# Refining a nanobody against an SMI1/KNR4 family protein

The target is an SMI1/KNR4 family protein from Gammaproteobacteria, possibly a single domain of it.

Target sequence: MDTTKLSDTKLAALSAAHPTLPSEYFAYLRDVGWGEAVSGRMIYSGPVAPQDVYGATFSRTDIVLLGDDLQGYCFGYDRTASAYGETTPSGDWQAWPADKGLRHHVGA

Starting nanobody: QVQLQESGGGLVQAGGSLRLSCVASGRGNISFRAVWFRQAPGKERKFVAAILLDDPHYAESVKGRFTISRDNAKNTVHLQMNSLKPEDTAVYYCHSMVGNGRDSYWGKGTQVTVSS

The two are predicted to dock like this:
């Protein structure tokens, strides 16, 4: 695992820009950090619009992407459903079980 | 079809420098992130550096010596490698998710050999 923790200044700016993202996500960036997690997944230094990854025609505007598996599939957060999830091989969104957080799924 | 192509490897003496490039071709681009990995003989592939938009991230072993940068106009990512050491000897691979979505791409790799 090779990660970089975000500074308090960057975290404050990021949380202010993304008020609907869970405090657990910002705590992960503070305490574990962004970069390559133990599971081999890549955690981004901040949320990414799925249109920046999949193109302007990606229909979900309530999702932000938080990382990927280095295999072409992203994971992220659904701001409307208040749930983490991932892209499926068919290109659809699939929520992760609600009883598990980001840290469990990325193997921190 | 999108392809990633690394270049800039070679043989260099310890203390020297090399500049690696990774170019995406075809209809895709190196959109939001690119990653450099390296693999020494008989070892697993290891993370070296990544750039997410404009934010760089480095493995501890290369901090202060390597600099990753992106040129979006040329669809290219660079890895400037300074103060090279024999332990930096490896094949260096570029990895990106190219701009239209669901595929990830690895280049074929470029050999870096640092002699003592």

The target's site combines hydrophobic and aromatic residues (W34, M42, Y44, V53, L70, P89) with charged ones (D2, K10, D52, D68). Numbering runs sequentially along each chain, without an antibody scheme, and residues below belong to the nanobody unless marked as the target's.

All structures and changes in binding are computed predictions, not measurements. Each step mutates the incumbent, the best design so far.

## Step 1: F32H, G99S, G101D, S104T

F32 in CDR1 rests on target V53, and S104 in CDR3 on target Q71, while both glycines only graze the surface. The variant scores below the incumbent and is dropped. It has no reliable pose, so contacts cannot explain the loss.

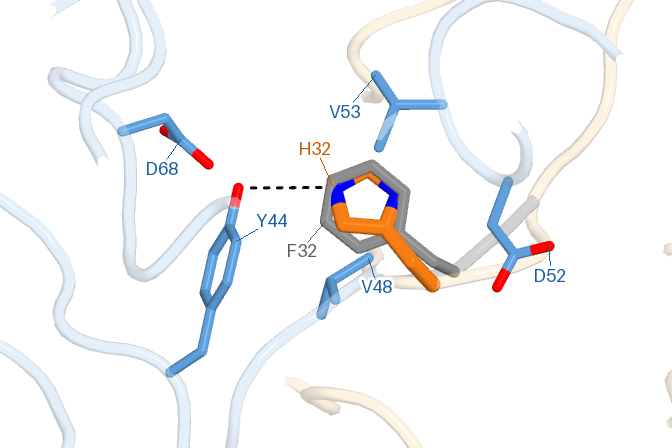
F32H near target Y44, V48 and V53, with the old side chain gray, the new one orange and target residues blue. In every panel, a dashed line is a polar contact in that particular model; the description keeps to bonds found in a majority of the models.

## Step 2: F32L, R102Y

Leucine replaces the ring lying against target V53, and tyrosine replaces a CDR3 arginine that brushes target G72. Predicted affinity is far lower. The complex cannot be modelled confidently, and either mutation could be responsible.

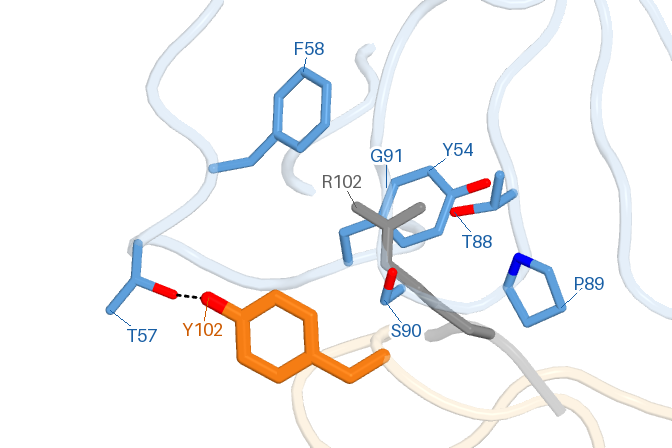
R102Y beside target Y54, P89 and S90.

## Step 3: L52M, H57A

In CDR2, L52 lies against target Y44 and S45. H57 touches target T3, T4 and W34, and hydrogen-bonds to target T4 and the D2 backbone. This variant is expected to be a stronger binder and becomes the incumbent.

M52 now spans target W34 and Y44, A57 retains the tryptophan contact, and F32 gains target V48. Flexible methionine may fit the aromatic surface well, and the histidine's hydrogen bonds appear dispensable.

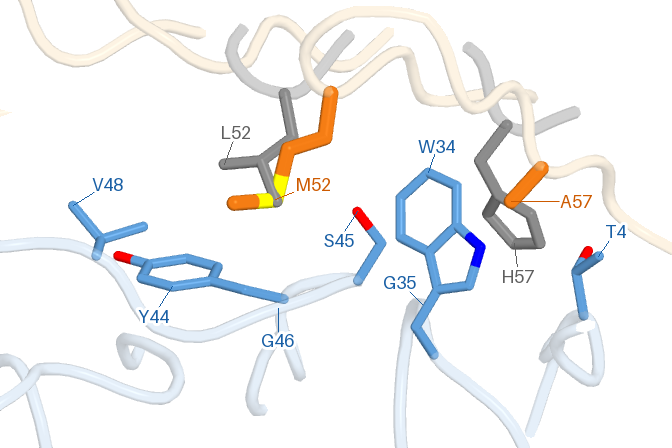
H57A and L52M with target T4, W34 and Y44.

## Step 4: V35M, M52I, A57N

V35 touches target M42, M52 meets target W34 and Y44, and A57 also meets target W34. Predicted affinity is about the same, so the incumbent stays.

M35 adds target L70, while I52 adds target M42 and a backbone hydrogen bond to target S45. N57 hydrogen-bonds to target D2, T4 and W34. Such bonds may merely repay the cost of stripping water from polar groups.

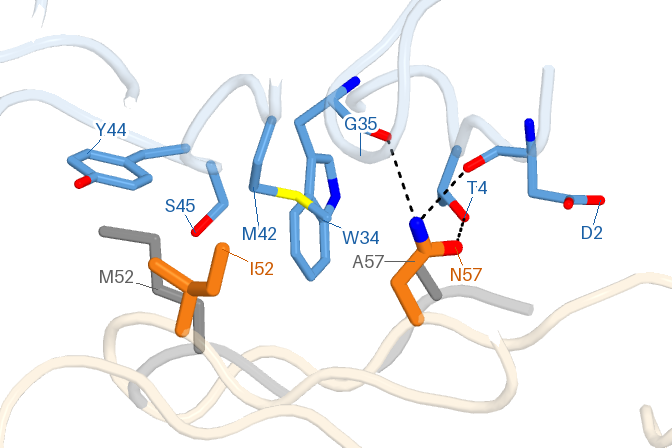
M52I and A57N among target D2, T4, W34 and Y44.

## Step 5: F32K, D55N, R102V, S104G

F32 nestles against target Y44, V48 and V53. D55 forms a salt bridge with target K10 and a hydrogen bond with target S45. R102 leans on target P89, and S104 makes only faint contact. The result is a large predicted loss, with no dependable pose. Lysine in a hydrophobic patch and a broken salt bridge are both plausible causes.

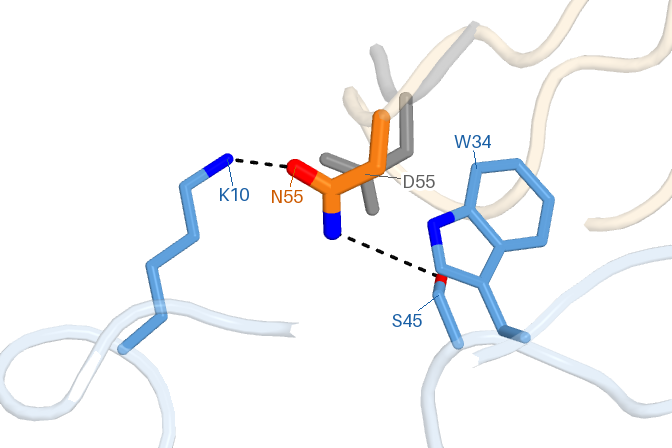
D55N with target K10, W34 and S45.

## Step 6: F32V, R33N, Y58H, S104G

R33 forms a salt bridge with target D68, next to the patch that F32 covers. Y58 and S104 hardly reach the target. The variant scores level with the incumbent and is not kept.

V32 meets target V48 and D52, N33 hydrogen-bonds to target Y44, and H58 and G104 make no lasting contact. The new bond may offset the missing salt bridge.

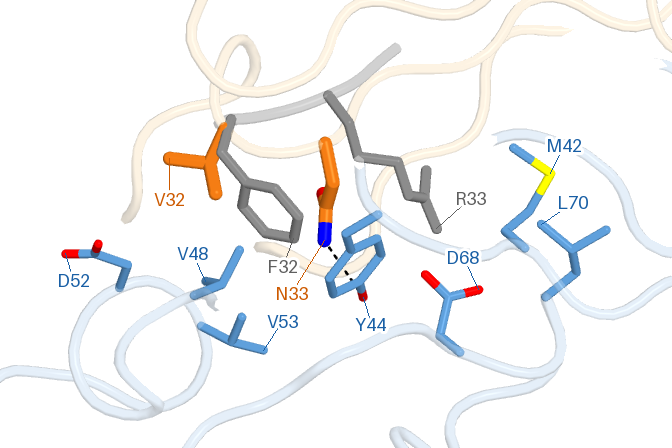
R33N and F32V near target Y44, V48, D52 and D68.

## Step 7: R33V, D55N

These mutations neutralize the partners of target D68 and K10, respectively. The variant is expected to be a much weaker binder, and its placement is uncertain. Since step 6 tolerates losing R33, suspicion falls on D55N, shared with step 5, although valine could also contribute.

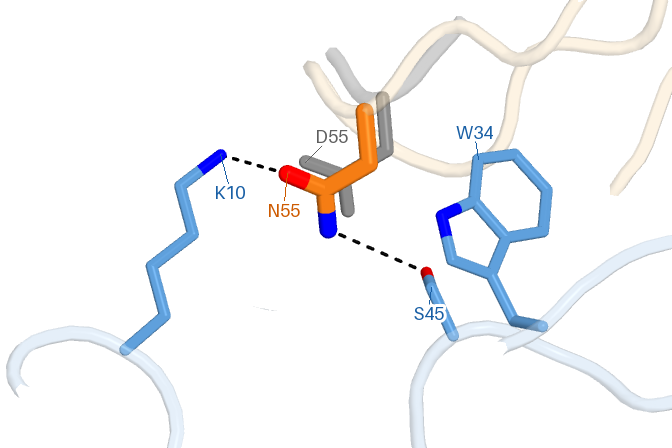
D55N beside target K10, W34 and S45.

## Step 8: H95Q, N100T, G101W

H95 lies against target L70 and hydrogen-bonds to its backbone, while N100 and G101 skim target V53. Predicted affinity is essentially unchanged, and the incumbent remains. Q95 preserves the hydrogen bond, which may be what matters here. T100 and even bulky W101 stay peripheral.

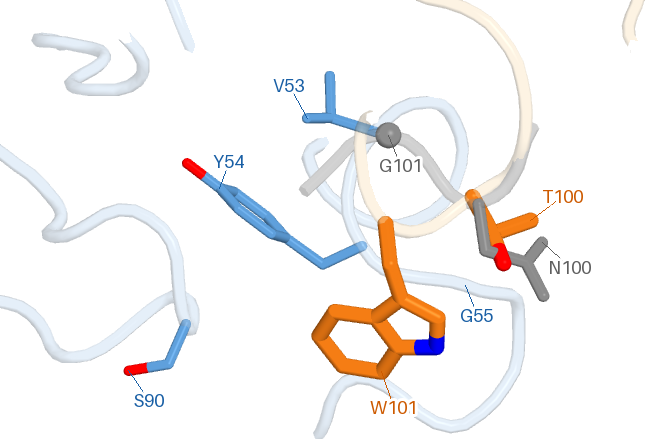
G101W and N100T near target V53, Y54 and G55.

## Step 9: N29Y, G101L, S104G

N29 has no consistent partner, G101 grazes target V53, and S104 grazes target L70 through G72. There is no clear predicted gain or loss, and nothing is carried forward. L101 remains marginal and the other new residues make no stable contact, suggesting that these positions contribute little.

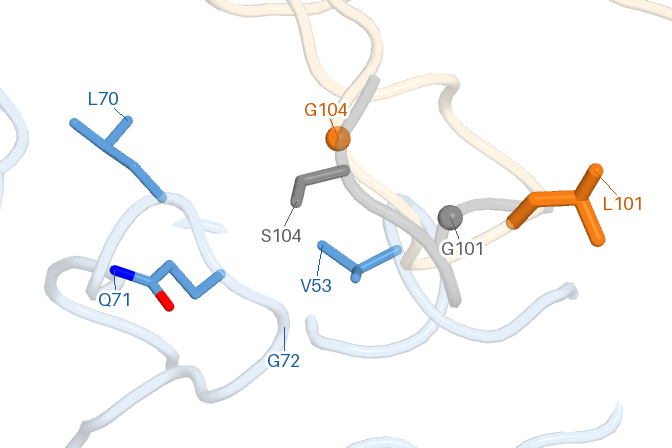
G101L and S104G with target V53, L70, Q71 and G72.

## Step 10: A50S, G101P, R102Y, S104R

A50 lightly touches target W34 and M42, R102 rests on target P89, and G101 and S104 sit at the fringe. The variant scores far below the incumbent and yields no trustworthy pose. R102Y recurs from step 2, making it a suspect, though proline could also distort CDR3.

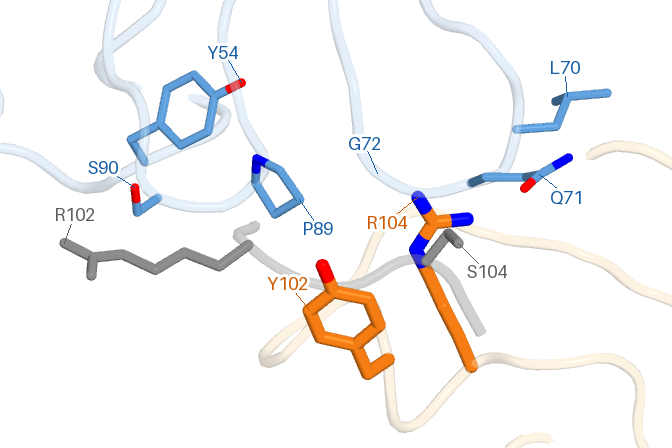
R102Y and S104R, laid onto the earlier design's pose, near target L70, Q71 and P89.

## Step 11: V35W, A57F, S104N

Large rings replace V35, against target M42, and A57, against target W34, while the loosely engaged S104 becomes asparagine. The set is expected to reduce affinity sharply. Without a credible pose, crowding is only a guess, but it fits the tolerance of the smaller M35 and N57 in step 4.

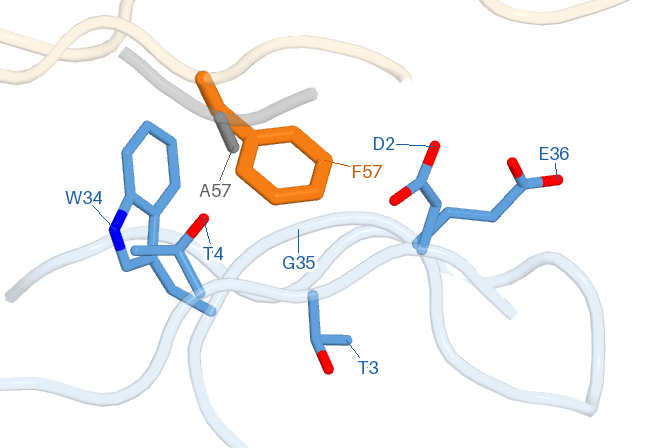
A57F beside target D2, T4 and W34.

## Step 12: R33I, A59P, N100H, S104F

R33 pairs with target D68 and A59 touches target D2, whereas N100 and S104 make glancing contacts. Predicted affinity holds steady, and the incumbent is retained.

I33 settles against target M42 and Y44, and F104 against target D68 and G72. P59 still touches target D2, but E60 loses its backbone hydrogen bond there. New packing may balance the lost polar interactions.

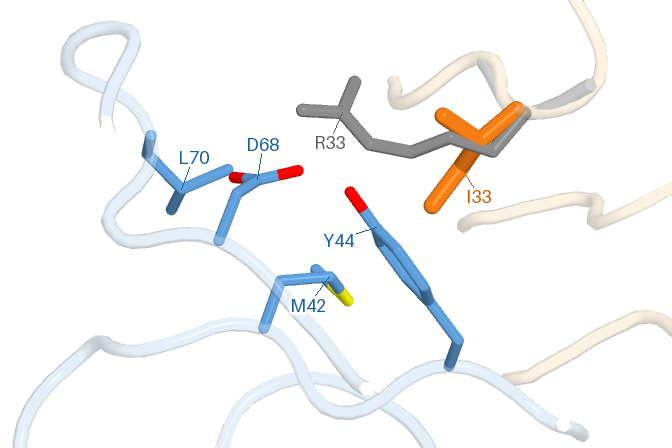
R33I among target M42, Y44, D68 and L70.

## Step 13: F32L, P56T, G99I

F32 covers target Y44, V48 and V53, P56 brushes target T4 and W34, and G99 has no regular partner. The combination brings a predicted gain and becomes the incumbent.

L32 now meets target D52, and M97 gains target V53, while T56 and I99 scarcely touch the target. Repacking around target V53 may help, but no mutation can be credited alone. Seeing F32L here also points to R102Y as the likelier problem in step 2.

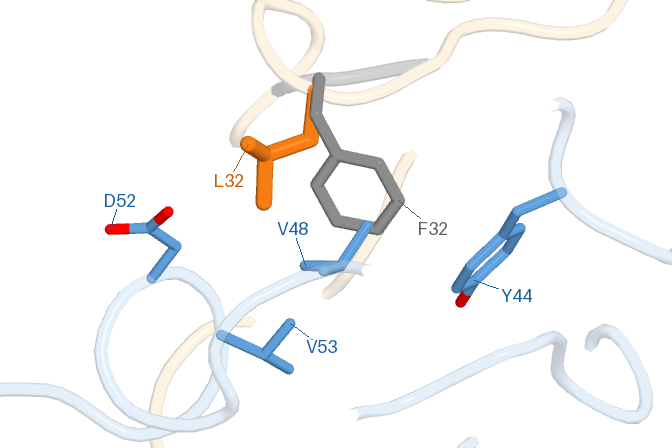
F32L with target Y44, V48, D52 and V53.

## Step 14: T56Y, G101R

T56 skims target T4 and W34, and G101 skims target P89. Predicted affinity is lower, so both mutations are discarded. Y56 stays marginal, R101 forms a backbone hydrogen bond with target V53, and M97 and R102 gain packing. These contacts do not explain the loss.

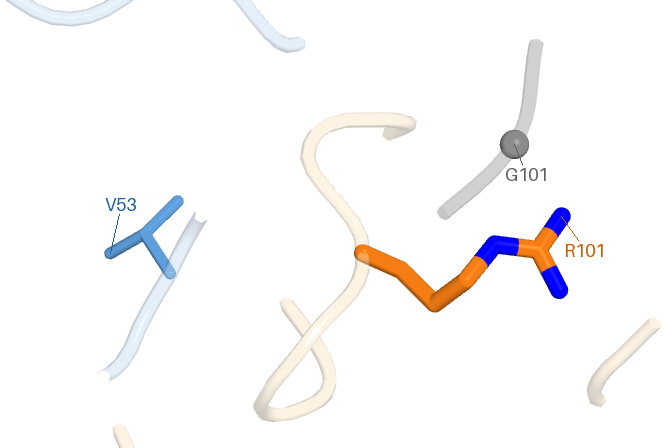
G101R beside target V53, with the old binder laid onto the new pose.

## Step 15: L53G, D54E, Y58R, N100G

L53 and D54 have no stable contacts, Y58 grazes target T4, and N100 grazes target V53 through G55. The set is expected to enhance affinity, and the variant becomes the incumbent.

G100 forms a backbone-to-backbone hydrogen bond with target V53, while the mutated CDR2 residues make little or no contact. Glycine's flexibility may let CDR3 approach comfortably, although step 14 shows that such a bond is no guarantee.

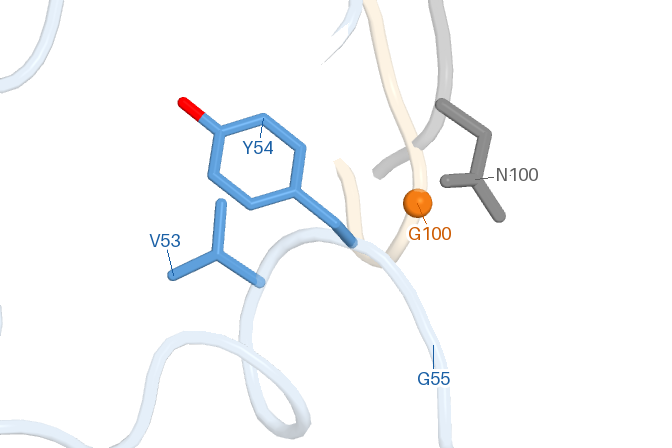
N100G near target V53, Y54 and G55.

## Step 16: T56F, H95V, M97W, R102F

T56 is peripheral, H95 hydrogen-bonds to the target L70 backbone, and M97 and R102 rest on target V53 and P89, respectively. The variant scores below the incumbent and is set aside.

W97 hydrogen-bonds to target Y44 and D68, and F102 covers target P89 and S90, but V95 nearly loses target L70. Giving up the histidine's bond or the arginine may outweigh the additions.

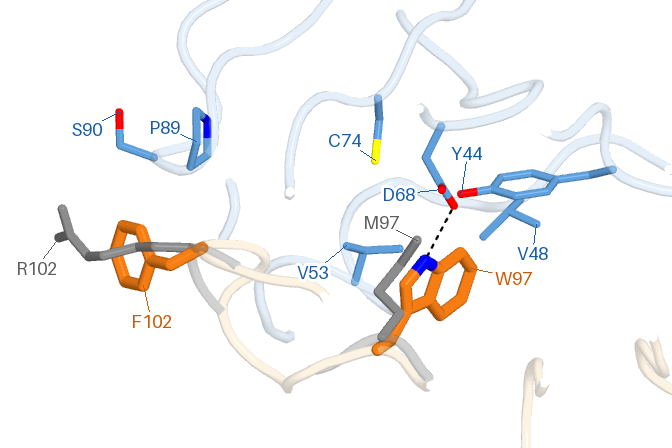
M97W and R102F with target Y44, V53, D68 and P89.

## What the predictions favor

The best design comes from step 15 and also carries the mutations of steps 3 and 13. It is expected to be a much stronger binder than the start, with moderate confidence in its modelled interface.

Final sequence: QVQLQESGGGLVQAGGSLRLSCVASGRGNISLRAVWFRQAPGKERKFVAAIMGEDTARAESVKGRFTISRDNAKNTVHLQMNSLKPEDTAVYYCHSMVIGGRDSYWGKGTQVTVSS

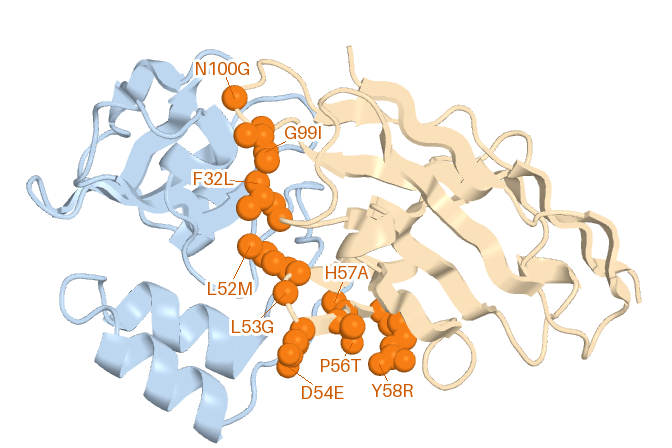
The final complex, with the target pale blue, the binder pale orange and side chains that differ from the start as orange spheres.

The predictions favor modestly sized hydrophobic residues over target W34, M42 and Y44, supplied by V35, A50, M52 and A57, alongside an acidic D55 facing target K10. The framework contributes F37 against target L70, and F47 and the E60 backbone at target D2.

In CDR3, they favor a hydrogen-bonding side chain at 95 for the target L70 backbone, M97 and flexible G100 at target V53, and R102 at target P89. In CDR1, L32 meets target D52 and R33 pairs with target D68, though asparagine or isoleucine at 33 appears tolerable.

The mutations to avoid are D55N, large aromatics at 35 and 57 together, and replacements of R102. Each appears only in predicted losses, although never in isolation. Added bulk at 101 brings no predicted benefit, and extra contacts alone are a poor guide to predicted affinity.